Nanobody design against the plasmid replication, integration and excision activator

The target was the plasmid replication, integration and excision activator from Micrococcales.

Target sequence: MSTYAVDSSRQELRATGVIEPAPVWEQTADGKRRPSDAQDRNEQGMPLWLVEVMYASEMFGRQQTVTANVLVPSPAMPALPAFEPVPFEGLSVNVYAPRNGAGVRESWSAEGIKSSGQGQQAQKQQQAEQRRGE

Starting nanobody, numbered sequentially along the chain: EVQLVESGGGLVQPGGSLRLSCAASGSVANYNLAAWYRQAPGKGRELVAGISRQTLTNYADSVKGRFTISRDNAKNTLYLQMNSLRPEDTAVYYCAFFIRVPGVKILYVYWGQGTLVTVSS

Structure prediction before any mutation:
């Protein structure tokens, strides 16, 4: 199994608009694992999210639109418009073969999503509104 | 099988409005994403507006504030309201539906045949 850093400026991953909390996995009494209703968190206590993305991939000589989930910590559900490239920070992919040898699997993760400048504009607007409200 | 039919194109003066429709048949109730693209003569196909079942709409910067994408799931119809049209909006407009099949990571993309919009003074 190998983990590779991915240059997010060169690998365009576009949001599908589907974002879900990453579940905590539980072990059932029979030793199998299933997802719970609880949201998983990283070691710093940050909530983890599954961000669904789409990208172009060649399969059997043909271009296909393929989906994947990117596991990413974020303090709140990310606001990611569908069709936009997601500006992941620290994007990586784990590539492994299942024990039965049935092909190759991929697991995507990121350290974060780059913030936009919209928060700075909102803060300036709030300050201007407070001065007028006198 | 999914079939998409665009309508609503035509000739309009700058500043005018048009409403495009994309009527879909078949199993489009399972789509996750739909979008309008356009292709001007000699140019590549570009995203104009996109919509999903669960999230906010997306617009190309050149059309924000002027165009509105919407859908009517009961009629399996995608709309594009185009206001304040400019000559640079002249293009063939295509609708696309991105269809998820359970158990498959591929999103199957279906395209309409296109409807021409000409904005000319």
């Amino acid at each position: 199994m190998s983990t590779y850093a991915v240059d997010s400026s060169r690998q365009e991953l576009r949001a599908t608009g589907v974002i879900e909390p990453a579940p905590v996995w539980e072990q059932t009494a029979d030793g199998k694992r299933r997802p719970s209703d609880a949201q998983d968190r990283n070691e710093q206590g940050m909530p983890l999210w599954l961000v669904e993305v789409m990208y172009a991939s060649e399969m059997f000589g043909r271009q296909q639109t393929v989906t994947a989930n990117v596991l990413v910590p974020s303090p709140a559900m990310p606001a990611l418009p569908a069709f936009e490239p997601v500006p992941f920070e620290g994007l990586s992919v784990n590539v492994y073969a299942p024990r039965n040898g049935a092909g190759v699997r991929e697991s995507w993760s990121a350290e974060g999503i780059k913030s936009s400048g919209q928060g700075q504009q909102a803060q300036k607007q709030q300050q201007a509104e407070q001065r007028r409200g006198e | 099988e999914v079939q998409l039919v665009e309508s609503g194109g035509g000739l309009v003066q700058p500043g005018g409005s048009l409403r495009l429709s994309c009527a879909a048949s078949g199993s489009v109730a399972n789509y996750n994403l739909a979008a309008w693209y356009r292709q001007a003569p000699g140019k590549g196909r570009e995203l104009v507006a996109g919509i999903s079942r669960q999230t906010l709409t997306n617009y190309a910067d050149s059309v924000k504030g002027r165009f509105t994408i919407s859908r009517d799931n009961a009629k399996n119809t995608l709309y594009l309201q185009m206001n304040s049209l400019r000559p640079e909006d002249t293009a063939v407009y295509y609708c696309a539906f991105f269809i998820r099949v359970p158990g498959v990571k591929i999103l199957y993309v279906y395209w309409g045949q296109g409807t021409l919009v000409t904005v000319s003074s």

All structures and outcomes here were predictions, and none was checked by experiment.

Trial 1 changed Leu107 to Met in the nanobody's CDR3. The leucine lay against target Met54, Thr65 and Thr67, with a main-chain hydrogen bond to Thr65. The substitution was predicted to be neutral, and the starting design remained the incumbent. Methionine lost the Met54 contact but kept the bond and both threonines, which apparently sufficed.

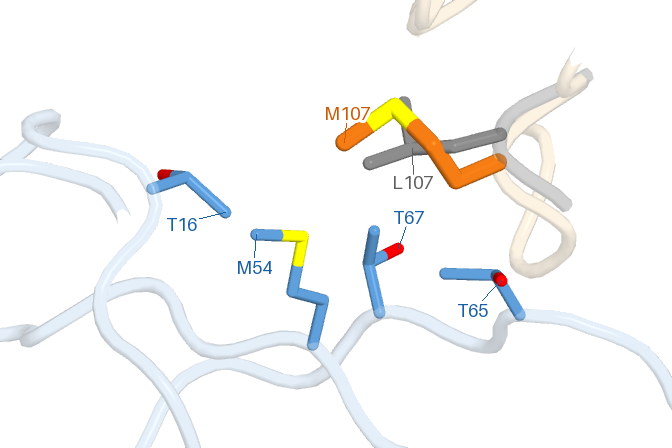
Leu107 to Met, with the old side chain gray, the new one orange, and target Thr16, Met54, Thr65 and Thr67 blue. Here and below, any dashes link polar atoms that lie close in one sampled model; the text follows the consensus of the predictions, so the two can differ.

Trial 2 changed Phe98 to Ile, also in CDR3, where the ring rested on target Met54 and Phe83. The calculation strongly disfavored it. No reliable binding mode emerged, perhaps because a shorter, branched side chain could not span those two hydrophobic residues.

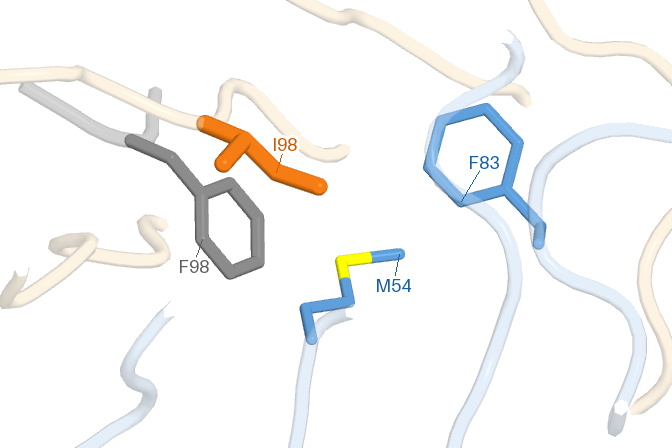
Phe98 to Ile, beside target Met54 and Phe83.

In trial 3, Leu107 to Lys again replaced the leucine lying on target Met54, Thr65 and Thr67. This was predicted to be severely damaging. The nanobody could not be placed with confidence. Since the similarly flexible methionine had been tolerated, the likely cost was burying a charge.

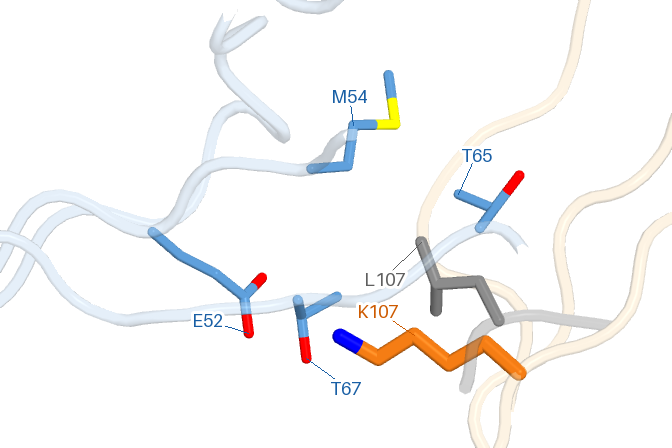
Leu107 to Lys, overlaid on the incumbent's pose, with target Glu52, Met54, Thr65 and Thr67.

Trial 4 combined Ala35 to Gly in CDR1, Ile51 to Val and Ser52 to Arg in CDR2, and Ile106 to Val in CDR3. Ala35 sat against target Phe83, which Ile51 only grazed; Ser52 brushed target Thr16 and Ala82, and Ile106 leaned on target Gln64. The set was predicted to be highly deleterious, leaving no dependable model of the complex. Losing the alanine methyl or crowding in an arginine could have been responsible, but neither was tested alone.

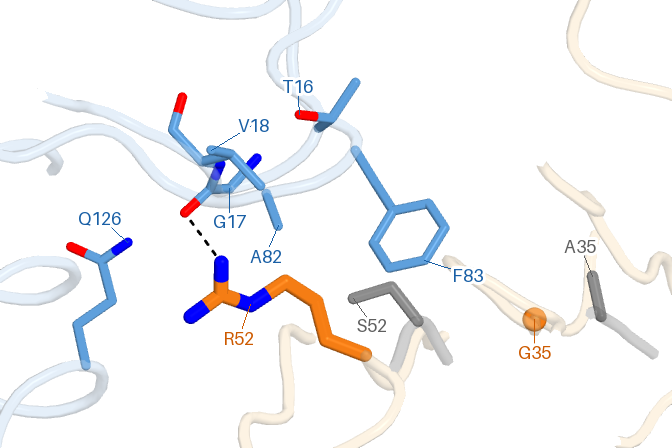
Ser52 to Arg and Ala35 to Gly, with target Thr16, Gly17, Val18, Ala82 and Phe83.

Trial 5 brought together Ala34 to Lys in CDR1, Gln54 to Ala in CDR2, Phe98 to Leu and Ile106 to Val. Ala34 had marginal contact with target Phe83, as did Gln54 with target Gly17 and Val18. Phe98 covered target Met54 and Phe83, and Ile106 met target Gln64. The combination was heavily disfavored by the calculation, and its docking was uncertain. Removing the ring echoed trial 2, although the other substitutions, particularly the lysine, may have contributed.

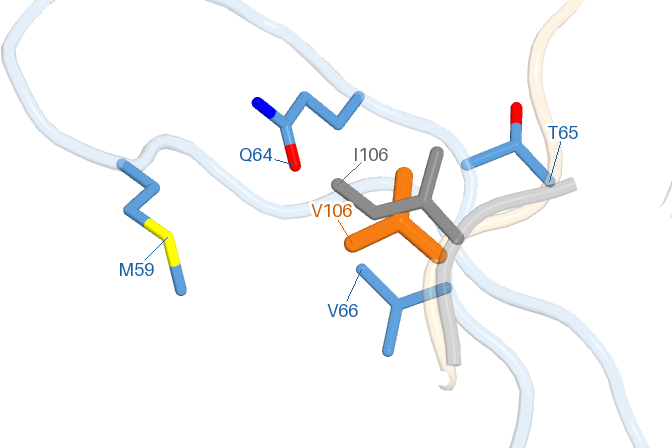
Ile106 to Val, near target Met59, Gln64, Thr65 and Val66.

Trial 6 changed Tyr108 to Asp, at a CDR3 position with no persistent target contact. It was predicted to be beneficial, and this variant became the incumbent. The aspartate made no lasting contact either. Elsewhere, binder Asn58 gained a hydrogen bond to the backbone of target Ala82, while binder Lys105 lost one of its bonds to target Thr67. These shifts did not clearly explain the gain.

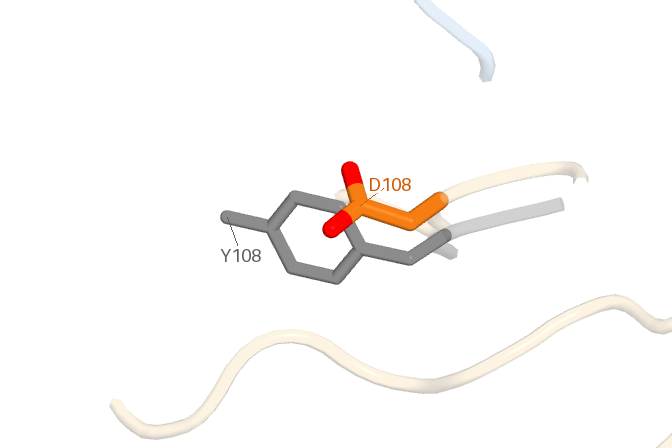
Tyr108 to Asp, with no target residue near enough to draw.

With Asp108 carried forward, trial 7 changed Gly50 to Tyr in CDR2, where the glycine just reached target Phe83. The calculation disfavored this by a wide margin and gave no convincing pose. The absence of a side chain here probably left room for the target's ring, which a tyrosine would obstruct.

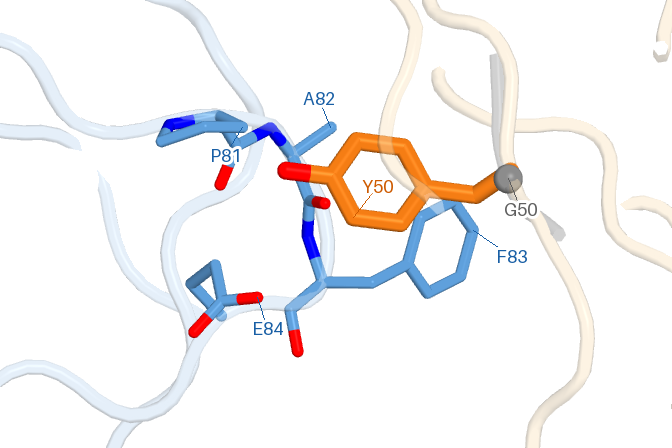
Gly50 to Tyr, overlaid on the incumbent's pose, with target Pro81, Ala82, Phe83 and Glu84.

Trial 8 changed Ala34 to Ile, replacing a residue that scarcely met target Phe83. The predicted effect was strongly deleterious. Isoleucine had no consistent target contact, so the contacts offered little explanation. This side chain usually points into the nanobody core, where extra bulk might have displaced its neighbors, Leu33 and Ala35.

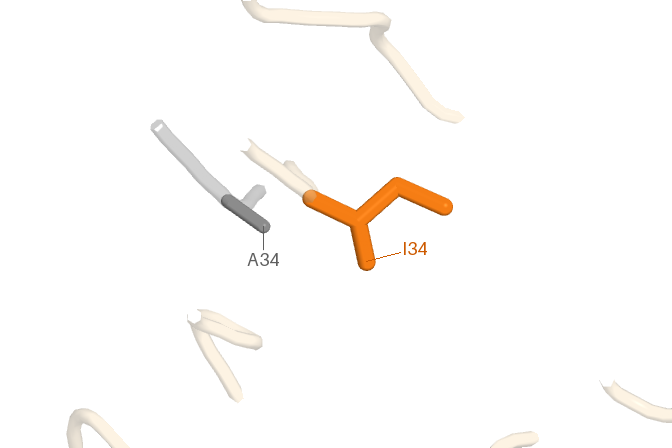
Ala34 to Ile, with no target residue within drawing range.

Trial 9 combined Gln54 to Val and Leu56 to Asp in CDR2 with Lys105 to Arg and Leu107 to Phe in CDR3. Gln54 skimmed target Gly17 and Val18, and Leu56 skimmed target Leu80 and Pro81. Lys105 paired its backbone with target Thr67, while Leu107 lay on target Met54, Thr65 and Thr67. The calculation favored the set, and all four substitutions entered the incumbent.

Phe107 kept the leucine's contacts, including the main-chain bond, and also reached target Thr16. Arg105 retained its backbone pairing and added packing against target Thr67. Val54 had no regular contact, and Asp56 only brushed target Pro81. Binder Asn58 now rested on target Phe83, and binder Phe98 on target Thr65. Fuller coverage by the larger ring was a plausible reason, but no single substitution could be credited.

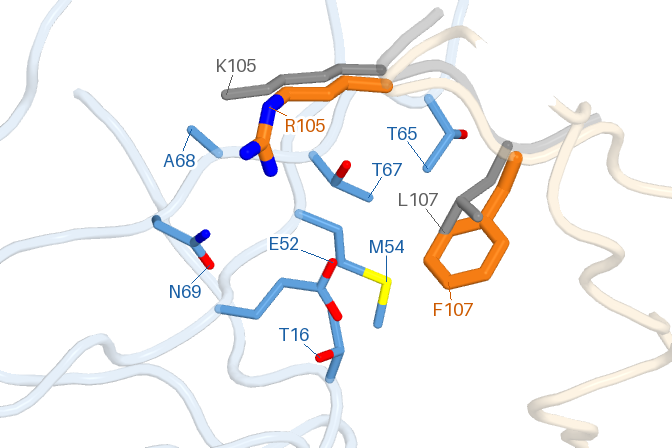
Leu107 to Phe and Lys105 to Arg, with target Thr16, Glu52, Met54, Thr65, Thr67 and Asn69.

Trial 10 changed Leu33 to Asn in CDR1, where the leucine nestled among target Thr16, Met54 and Phe83. It was predicted to be very damaging, with no trustworthy arrangement of the two chains. Asparagine is close to leucine in size, so the likely problem was a polar amide in a largely nonpolar site.

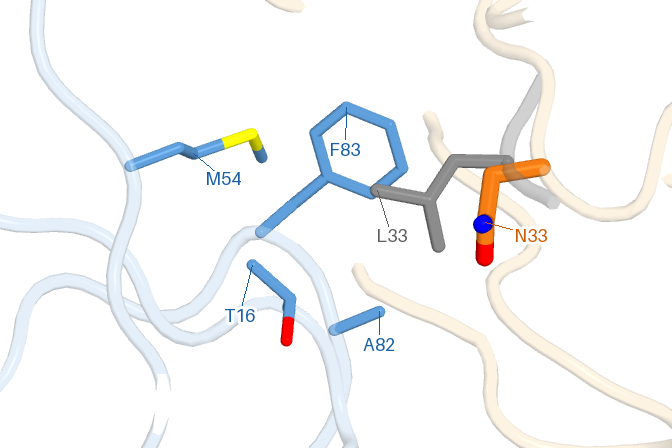
Leu33 to Asn, overlaid on the incumbent's pose, with target Thr16, Met54, Ala82 and Phe83.

In trial 11, Ile106 to Arg replaced a residue that by then made only glancing contact with target Gln64 through Thr67. The substitution was predicted to be tolerated, without displacing the incumbent. Arginine settled against target Gln64, while binder Arg105 lost its packing on target Thr67, possibly an even trade.

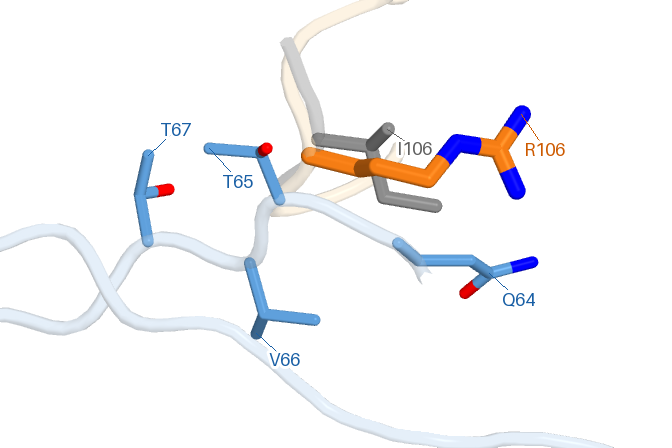
Ile106 to Arg, alongside target Gln64, Thr65, Val66 and Thr67.

Trial 12 changed Phe107 to Pro. The phenylalanine contacted target Thr16, Met54, Thr65 and Thr67, and bonded to the Thr65 backbone. Proline was sharply disfavored by the calculation, which found no well-defined complex. Lacking both the aromatic ring and a backbone amide hydrogen, it probably compromised packing and strand pairing together.

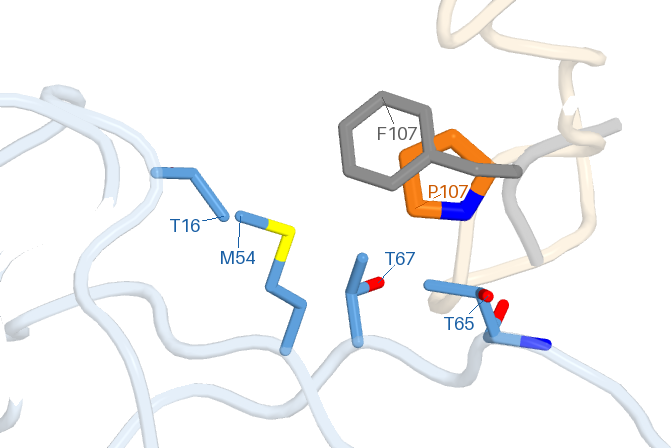
Phe107 to Pro, overlaid on the incumbent's pose, with target Thr16, Met54, Thr65 and Thr67.

Trial 13 changed Ile106 to Leu, where the isoleucine ran loosely along target Gln64 through Thr67. The prediction was neutral, and the incumbent stayed. Leucine engaged target Gln64 and Val66, but binder Arg105 again gave up its packing against target Thr67. Tolerance of both leucine and arginine suggested a partly exposed position.

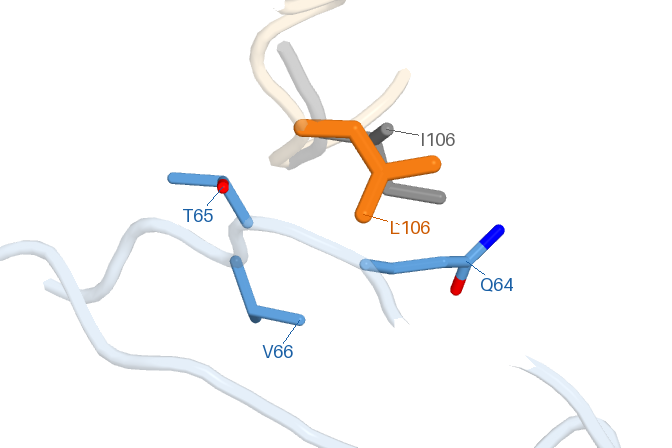
Ile106 to Leu, next to target Gln64, Thr65 and Val66.

In trial 14, Phe107 to Tyr added a hydroxyl to the ring that covered target Thr16, Met54, Thr65 and Thr67. This was predicted to be deleterious, though less so than proline. Tyrosine lost the Thr16 contact while preserving the others and the main-chain bond. The ring may have shifted to accommodate its polar tip.

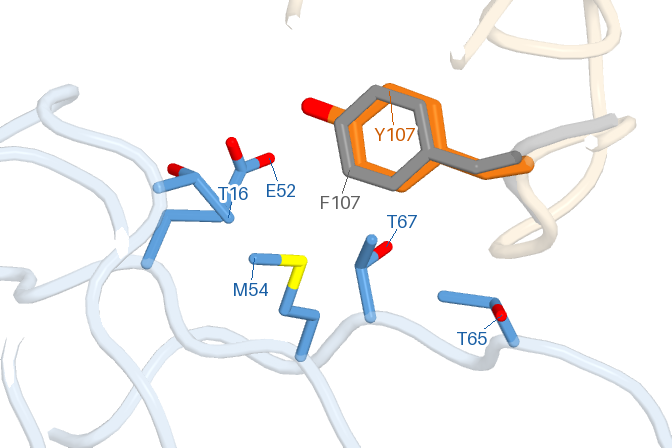
Phe107 to Tyr, among target Thr16, Glu52, Met54, Thr65 and Thr67.

Trial 15 combined Tyr31 to Gly and Ala34 to Ile in CDR1 with two reversions, Asp56 to Leu and Phe107 to Leu. Tyr31 had no sustained target contact, Ala34 grazed target Phe83, Asp56 grazed target Pro81, and Phe107 lay across target Thr16, Met54, Thr65 and Thr67. The calculation disfavored the set, and the incumbent was kept.

Gly31 and Ile34 added no contacts, while Leu56 settled on target Pro81 and Ala122. Leu107 fell short of target Thr16, and binder Asn58 lost its packing against target Phe83. Those losses may have mattered, but could not be separated from Ile34, which alone had carried a larger predicted penalty in an earlier background.

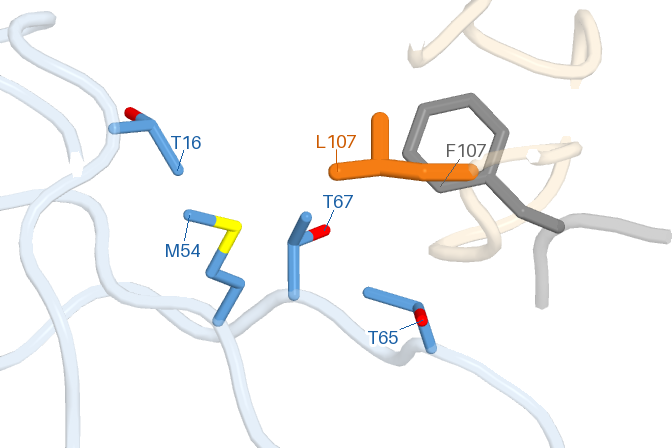
Phe107 to Leu, with target Thr16, Met54, Thr65 and Thr67.

The best design overall came from trial 9 and carried Gln54 to Val, Leu56 to Asp, Lys105 to Arg, Leu107 to Phe and Tyr108 to Asp. The calculation strongly favored it over the start and modelled its interface with confidence.

Final sequence: EVQLVESGGGLVQPGGSLRLSCAASGSVANYNLAAWYRQAPGKGRELVAGISRVTDTNYADSVKGRFTISRDNAKNTLYLQMNSLRPEDTAVYYCAFFIRVPGVRIFDVYWGQGTLVTVSS

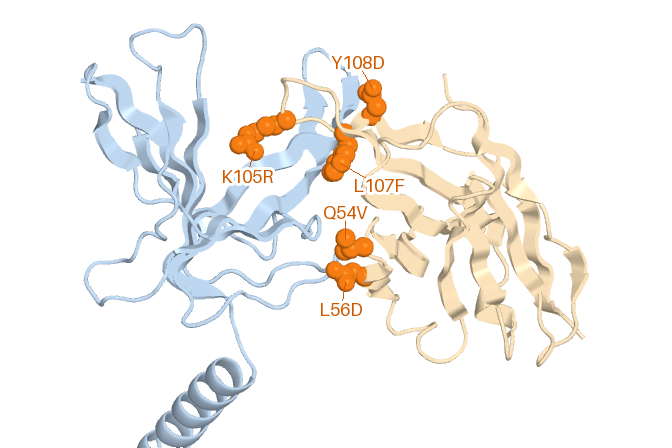
The final complex, with the target pale blue, the nanobody pale orange, and side chains differing from the start as orange spheres.

Taken together, the predictions favored a hydrophobic cover over target Met54 and Phe83, built from an aliphatic Leu33 and an aromatic Phe98 on the binder, with Ala35 and framework Leu47 also meeting the target's ring. They preferred binder positions 34 and 50 to stay small. Two polar links persisted, though neither was varied: a salt bridge from binder Arg100 to target Glu52, and a hydrogen bond from binder Asn58 to target Glu84.

The favored CDR3 paired its backbone at positions 105 and 107 with target Thr67 and Thr65, respectively. Binder position 107 called for a large nonpolar side chain, phenylalanine in the best design, whereas 106 accepted leucine or arginine and 108 did better as aspartate than as tyrosine. The models argued against lysine, proline or tyrosine at 107, a polar amide at 33, bulk at 34 or 50, and loss of the ring at 98.